User: How can a small protein grip a site that mixes arginines, lysines and acids with small nonpolar patches? The target is 3-hydroxyisobutyrate dehydrogenase, and the binder is a 64-residue minibinder.

Target: MNGTIAFVGFGEAGQAFATGWSRSVGQVAAFDIKTDTSQTRAAMEARYAAAGVTGADRIEAALDGAERVFCLVTADCALEAARAGAGSVAPGTLWFDGNSCAPDTKRAAAEVIEGAGGRYVDMAIMAPVAGKKHRVPILLSGPHADVALSALTALDMQVRVVGDTVGQASSIKMIRSVMIKGIEALTAECFLSARRAGVGAEVLGSFEASDPGMEWPSRAAYNFERMMVHGKRRAAEMREVAKTVEALGLGGGMAAATAAWQDRVADTQANPSGDDLWQEVDRVLNRL

Starting binder: DEEYFEYYKGDDYELFLDIYEDKKTNIVYLKYTYIKDGKTKKGFKKFFADDEDASEEIYSLFEN

Folding the sequences together gives this model.
């Protein structure tokens, strides 16, 4: 018998995995901290039911009897989730940490899980899960990565081992995020400044003249939308990216500035209204 | 180019997702139909496939 699969955190990725897997994987349990709050409990129960998983009221109940645990919380909660789960991890349990954390944060979580007798796996999800579900490209690293490869391949997942040291998979994702999320912050600083200075059309026109193949207005509007909708989560991720760059001796200043911009745009509480760049700029600018 | 269809059904809702990934442009197009309590809400999203967090808000539809 395969033991149960458990989720610690049950958001987009957890739902995508659970709904993508064959029904033959057996029992799947989940605990998300939003279950503990009266305002979000009903929504979490609906989410568990829609995915066909057993929602638990406590992390201990979700982990009871689990042999494979997916930790999919937020970057700033990943270490706490490992600490909260460690007392309930059975010896030999595979702990897949899929959070967007710095290698040092992953190594700290690994010490906690390994100290409890579990087998920690550094997991990096490398694409949006919508459409791909459990087939989304995933990188694995750490001393248990080969065992993890076999276990996840048995779940029909698309996985590749990139090393035997915790932190190798997460390093790839963290360093990639310097560019992916950093461009959003650059967009904000550039176009908000241009609008406030009254030179928006000239700045945009200069970009279009320099790179006429780029879809500058639509890409910039997309970048504002991403920060308005996801900025708090992205800021937490970018603080982990800053730690990653700092540990490499390169300071991490751009990643830290990105985190600040992600928070700042999200803190406006502006809602995106469409693809019009200047409307999105004004929605943010009017609330700074 | 890749196409995906997803369907979710709860006690009082249905959610249909039609997803198309254009490999040339790296853009994913997502059309949703959300039916709750006899009321239908339709919407459209597009996002870049290299933005691994791009699709997060779709699953929050279950919470409304």
């Amino acid at each position: 018998m395969n033991g149960t699969i458990a989720f610690v955190g049950f958001g987009e990725a957890g739902q995508a995995f659970a709904t993508g897997w064959s029904r033959s994987v057996g029992q799947v349990a989940a605990f998300d901290i939003k279950t503990d709050t009266s305002q979000t409990r009903a929504a979490m129960e609906a989410r568990y039911a829609a995915a066909g998983v057993t929602g638990a009221d406590r992390i201990e109940a979700a982990l009871d009897g689990a042999e494979r645990v997916f930790c999919l919380v937020t970057a700033d909660c990943a270490l706490e989730a490992a600490r909260a789960g460690a007392g309930s991890v059975a010896p030999g349990t595979l702990w897949f940490d899929g959070n967007s954390c710095a290698p040092d944060t992953k190594r700290a979580a690994a010490e906690v899980i390994e100290g409890a007798g579990g087998r920690y796996v550094d997991m990096a999800i490398m694409a949006p899960v919508a459409g791909k579900k459990h087939r989304v490209p995933i990188l694995l690293s750490g001393p248990h990565a080969d065992v993890a490869l076999s276990a996840l391949t048995a779940l029909d997942m698309q996985v590749r081992v990139v090393g035997d040291t915790v932190g190798q998979a997460s390093s790839i994702k963290m360093i990639r995020s310097v560019m992916i999320k950093g461009i959003e912050a650059l967009t904000a600083e550039c176009f908000l400044s241009a609008r406030r200075a009254g030179v928006g059309a000239e700045v945009l026109g200069s970009f279009e003249a320099s790179d006429p193949g780029m879809e500058w207005p639509s890409r910039a509007a997309y970048n504002f939308e991403r920060m308005m909708v996801h900025g708090k989560r992205r800021a937490a991720e970018m603080r982990e990216v800053a730690k990653t760059v700092e540990a490499l001796g390169l300071g991490g200043g751009m990643a830290a500035a990105t985190a600040a911009w992600q928070d700042r745009v999200a803190d406006t509480q502006a809602n995106p209204s469409g693809d019009d760049l200047w409307q999105e700029v004004d929605r943010v600018l009017n609330r700074l | 180019d890749e196409e995906y269809f997803e369907y979710y059904k709860g006690d009082d809702y249905e959610l249909f997702l039609d997803i198309y990934e254009d490999k040339k442009t790296n853009i994913v197009y997502l059309k949703y139909t959300y039916i709750k309590d006899g009321k239908t809400k339709k919407g459209f999203k597009k996002f870049f496939a290299d933005d691994e967090d791009a699709s997060e808000e779709i699953y929050s539809l279950f919470e409304n």

Reply: It has to match charges while covering the nonpolar surface. Here an acidic binder loop and helix face target R176, K181, R226, R233 and R234, while its strands meet target A130 to K133 and Y222. All structures and binding outcomes here are computed, with no experiment behind them. Mutations are always in the binder, and each mutant is compared with the template, the best design so far.

User: Does E6→K with E21→D strengthen binding?

Reply: No, predicted binding gets weaker, with no reliable pose. E6 hydrogen-bonds to the target's G131 backbone, and E21 pairs with target K132. A lysine beside target K133 may be repelled, and the shorter aspartate may fall short of K132.

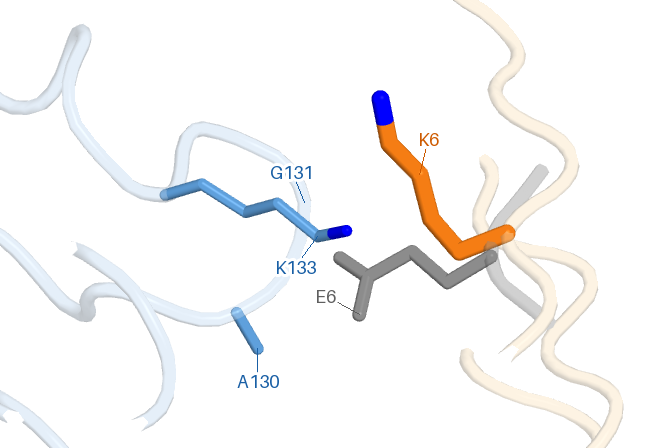
E6→K near target A130, G131 and K133, with the old side chain gray, the new one orange and target residues blue. Here and below, any dashes link polar atoms that lie close in one sampled model; the text follows the consensus of the predictions, so the two can differ.

User: Tell me whether E6→K, K46→F, A54→K and E56→D leave binding better or worse.

Reply: Far worse, the prediction says, and the pose is uncertain. K46 loses the charge that pairs with target D275, and E56, the partner of target R233, is shortened. Lysines near target K133 and R226 plausibly add repulsion.

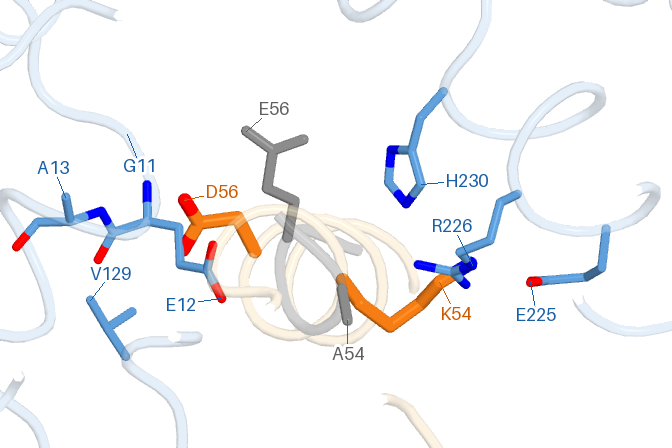
E56→D and A54→K laid onto the earlier pose, near target E12, V129, R226 and H230.

User: Is Y4→F with D50→Y likely to be harmful?

Reply: No, it is predicted to be neutral, so the template stays. F4 keeps touching target G131 but loses the tyrosine's packing and hydrogen bond with K132. Y50 retains the backbone bond to target R176 and adds packing on I180, perhaps compensating.

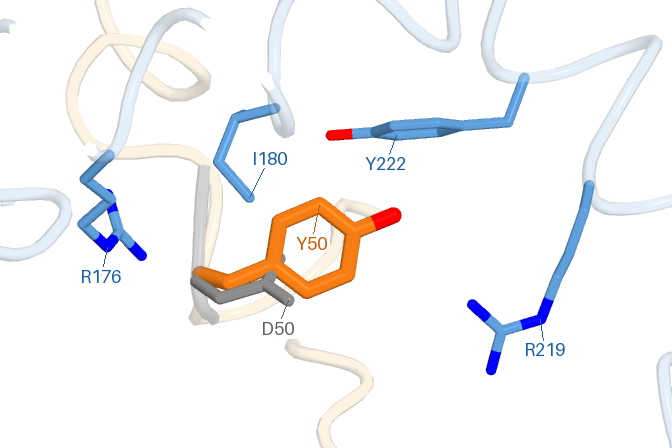
D50→Y near target R176, I180, R219 and Y222.

User: Do F48→N, S55→Q, I58→V and S60→E impair binding?

Reply: Yes, modelled binding is severely impaired, with no trustworthy pose. Asparagine removes the ring lying against target R219 and Y222, and glutamine replaces a small serine bonded to target E12 and A130. Either could matter; I58 and S60 have no steady target contacts in the template.

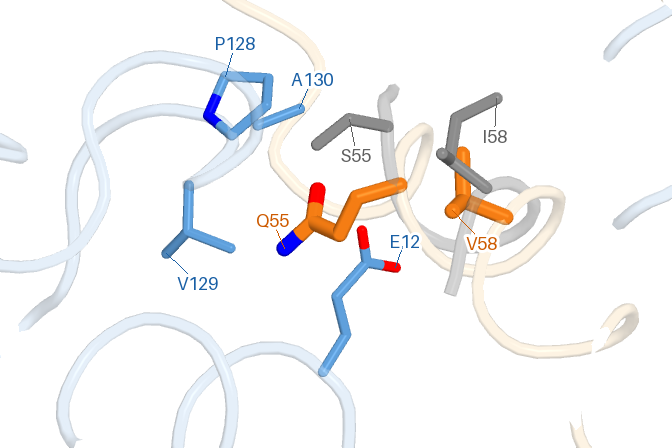
S55→Q and I58→V near target E12, P128, V129 and A130.

User: Do Y13→F, I19→V, E52→F and E57→Q strengthen binding?

Reply: No, predicted binding is much weaker, and no clear pose emerges. The mutant gives up the charges behind E52's salt bridges to target R176 and K181 and E57's to R226, a plausible cost. I19, on target A130, also shrinks, while Y13 only grazes target A50.

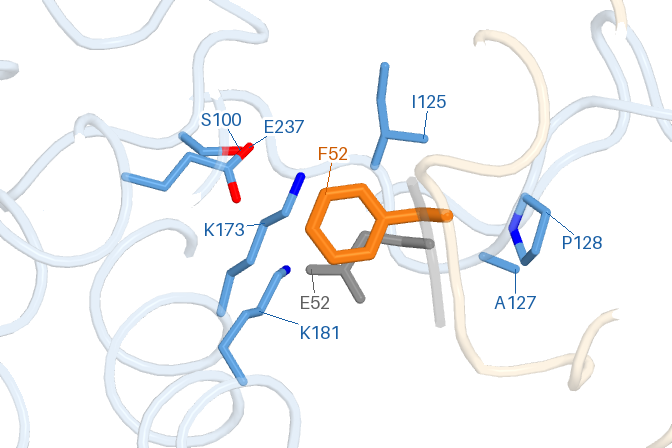
E52→F laid onto the earlier pose, near target A127, K173, K181 and E237.

User: Are I19→Y, F48→P and S55→Q better or worse for binding?

Reply: Worse in the prediction, with an unsettled pose. Proline removes the ring on target Y222 and may distort the strand, while both other mutations add bulk beside target A130. Their effects cannot be separated.

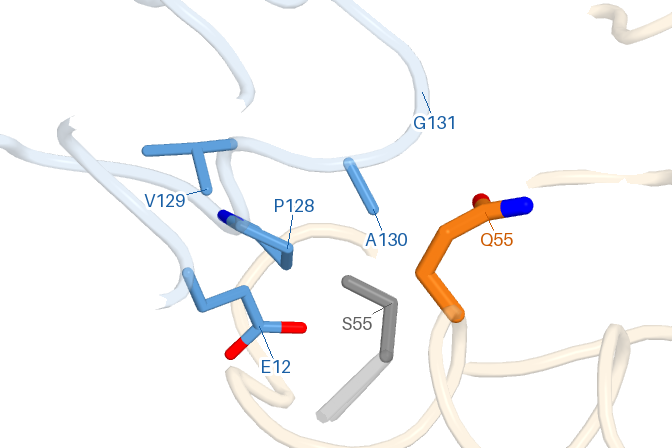
S55→Q near target E12, V129, A130 and G131.

User: Are E52→D, E57→D and F62→L likely to be harmful?

Reply: No, they are predicted to be beneficial, and this mutant becomes the template. D52 keeps the salt bridge to target K181 and trades R176 for K173. L62 still lies against target Q15 and adds A50. D57 loses E57's contacts with target R226 and H230, but also its closeness to the like-charged E225. No single mutation can take the credit.

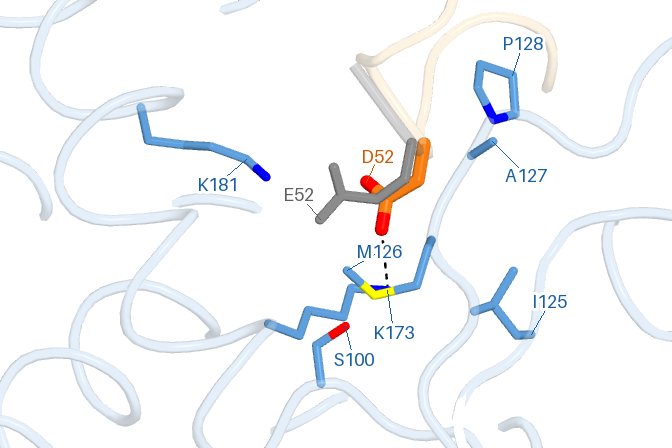
E52→D near target A127, P128, K173 and K181.

User: Do I19→M, F47→I, A54→S and D57→A impair binding?

Reply: Yes, predicted binding falls sharply, leaving no dependable pose. In the template, I19 covers target A130 and G131, F47 meets P128 and Y222, and A54 touches P128. Reshaping these nonpolar contacts together may spoil the fit. D57 has no steady partner to lose.

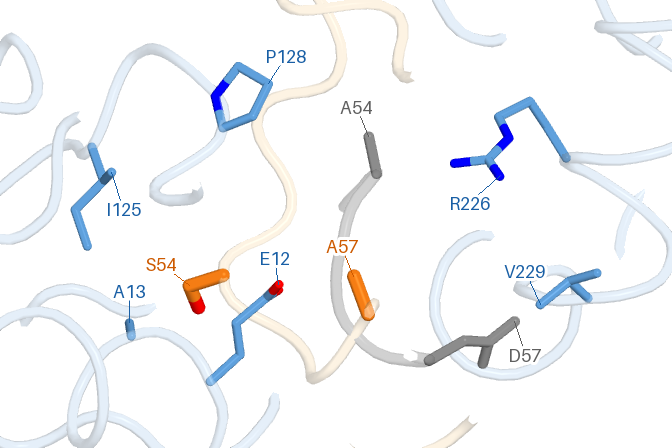
A54→S and D57→A laid onto the earlier pose, near target E12, P128, R226 and V229.

User: Do I19→Y, S55→Q, D57→E and S60→E strengthen binding?

Reply: No, computed binding gets weaker. Y19 keeps the packing on target A130 and G131, Q55 swaps a bond to target E12 for bonds to the A127 and V129 backbone, E57 regains R226, and E60 brushes V229 and H230. Binder E63 leaves target A43, but the contacts do not clearly explain the decline.

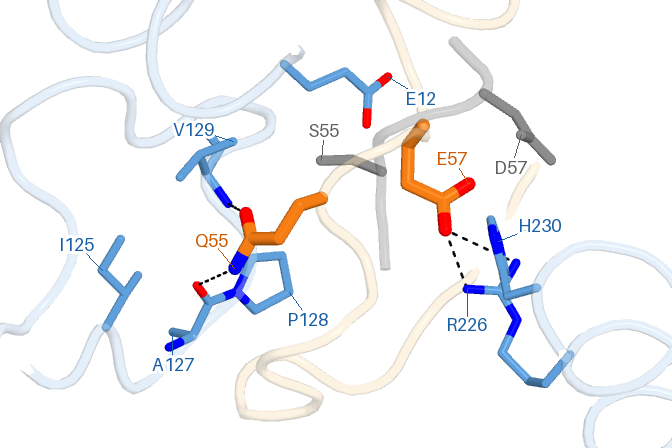
S55→Q and D57→E near target E12, A127, V129 and R226, with the old binder laid onto the new pose.

User: Tell me whether Y4→F, I27→K and F48→Y leave binding better or worse.

Reply: Worse, by prediction. K27 and Y48 both reach target E215, but the pose shifts. F4 loses hold of target G131 and K132, binder E2 loses its salt bridge to K132, and binder K45 approaches the like-charged target R226. These changes may outweigh the new bonds.

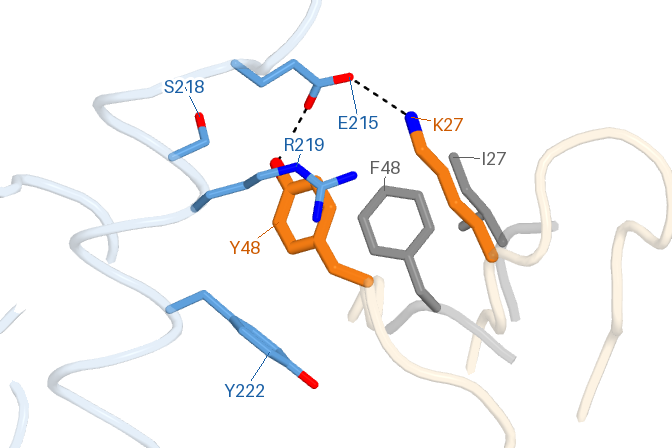
F48→Y and I27→K near target E215, R219 and Y222, with the old binder laid onto the new pose.

User: Are Y4→F and I27→K alone likely to be harmful?

Reply: Yes, the prediction is harmful, so the decline does not require F48→Y. K27 again pairs with target E215, but F4 keeps only G131. Binder F47 leaves target P128 and Y222, and F48 loses its backbone bond to Y222.

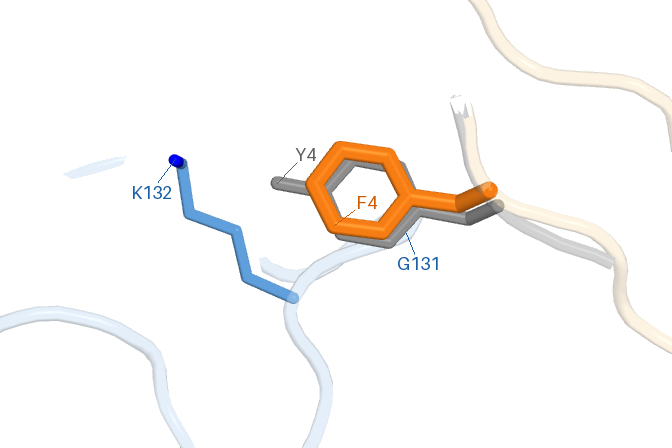
Y4→F near target G131 and K132.

User: Does Y4→F with D50→Y impair binding on this template?

Reply: Yes, modelled binding is impaired, although the same pair was neutral on the starting design. Y50 gains target I180 and R219, but F4 lets go of K132. Binder L62 also leaves target Q15, and E63 leaves A43 and R47, so a loosened helix end may contribute.

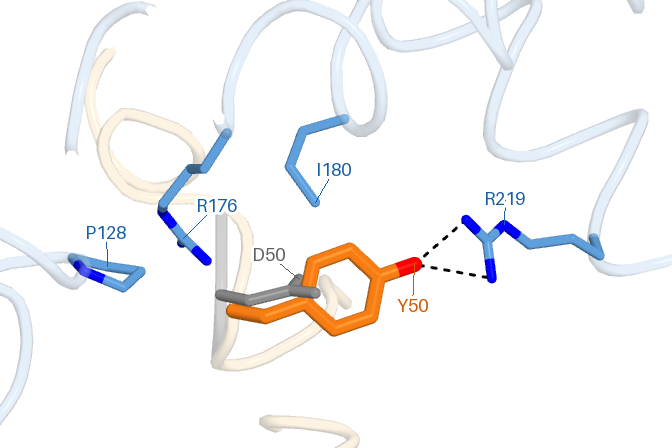
D50→Y near target P128, R176, I180 and R219.

User: Do Y4→F, G10→Y, Y34→Q and F48→Y strengthen binding?

Reply: Yes, predicted binding strengthens, making this the template. Where glycine made no steady contact, Y10 covers target A46, A49 and A50, small nonpolar residues that suit a broad ring. That is an appealing explanation, though it is not isolated. F4 packs against target G131 and K132, Y48 keeps R219 and Y222, and position 34 stays out of contact. Binder D50 also gains a salt bridge to target R219.

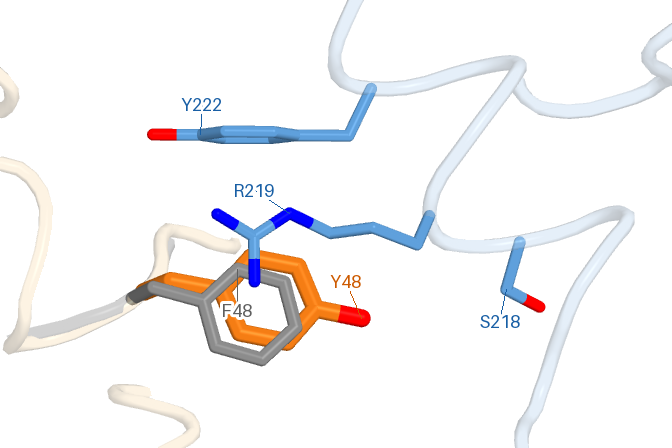
F48→Y near target S218, R219 and Y222.

User: Is F4→K with E56→N better or worse for binding?

Reply: Far worse, as modelled. N56 forfeits E56's salt bridges to target R233 and R234 and its contact with H230, making only a backbone bond to E12. K4 bonds to target G131 but leaves K132, as does binder E2. Both mutations make the binder more positive, which probably suits this basic surface poorly.

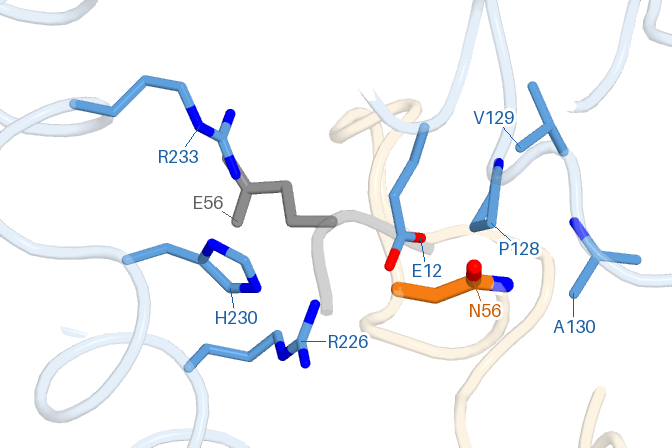
E56→N near target E12, R226, H230 and R233.

User: Are I19→E, A54→W and S55→I likely to be harmful?

Reply: Yes, they are predicted to be very harmful, and no convincing pose remains. Glutamate puts charge against target A130, tryptophan may crowd P128, and isoleucine lacks serine's hydroxyl for bonding to the V129 and A130 backbone.

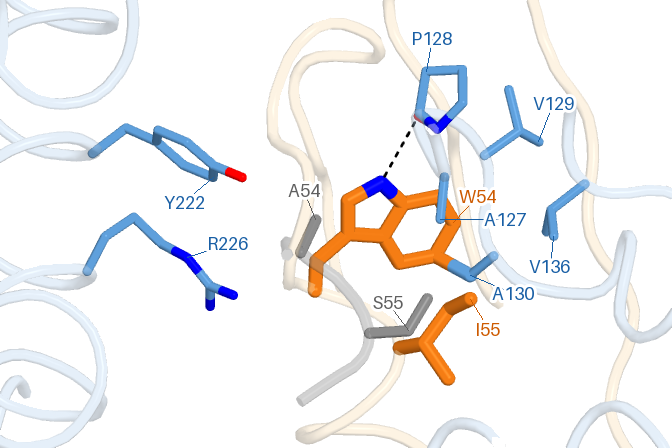
A54→W and S55→I near target P128, V129, A130 and R226.

User: Does I27→K with L30→V impair binding?

Reply: No, it improves predicted binding and becomes the template. K27 turns a position without contacts into a salt bridge with target E215, while V30, like L30, has no target partner. Binder Y48 gains bonds to target E215 and Y222, and Y8 reaches A50, though F47 leaves P128 and Y222. I27→K also appears in weaker mutants, so its value may depend on the surrounding mutations.

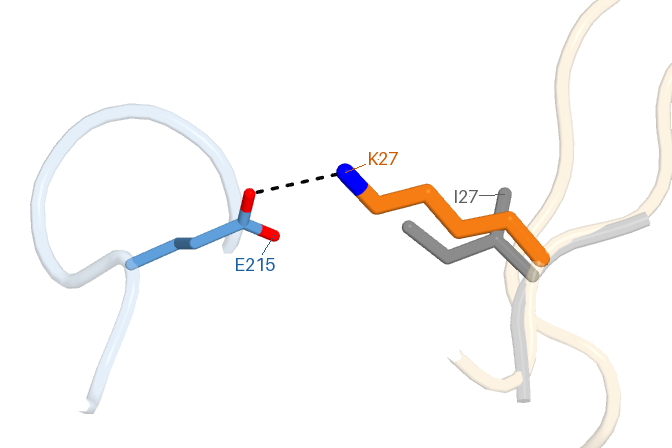
I27→K beside target E215.

User: Which design is best overall?

Reply: This latest template, with a confident modelled interface and far better predicted binding than the start. It carries Y4→F, G10→Y, I27→K, L30→V, Y34→Q, F48→Y, E52→D, E57→D and F62→L.

Final binder: DEEFFEYYKYDDYELFLDIYEDKKTNKVYVKYTQIKDGKTKKGFKKFYADDDDASEDIYSLLEN

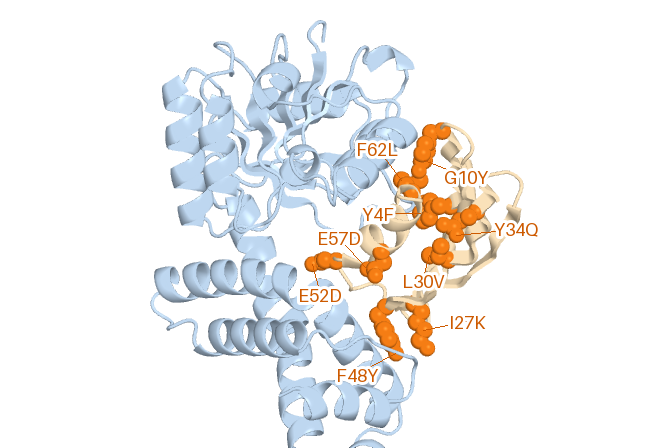
The whole final complex, with the target pale blue, the binder pale orange and side chains that differ from the start as orange spheres.

User: What does this target want from a binder?

Reply: The predictions favor acids at binder positions 50 to 53, 56 and 57, facing target R219, R176, K181, R226, R233, R234 and R47. Binder E6 and E21 serve the target's G131 to K133 loop, E63 pairs with R47, and K27 can pair with E215.

They also favor rings at binder position 4 against target G131 and K132, at 10 over A46, A49 and A50, and at 48 against R219 and Y222. Binder Y59 and L62 cover target Q15, while I19 and the small A54 and S55 fit along target P128 to A130.

Mutants fare worse in the predictions when they put lysine at 4, 6 or 54, remove the charge at 52 or 56, lose the ring at 48, or enlarge 54 or 55. Every mutant combines several mutations, so these preferences remain inferences.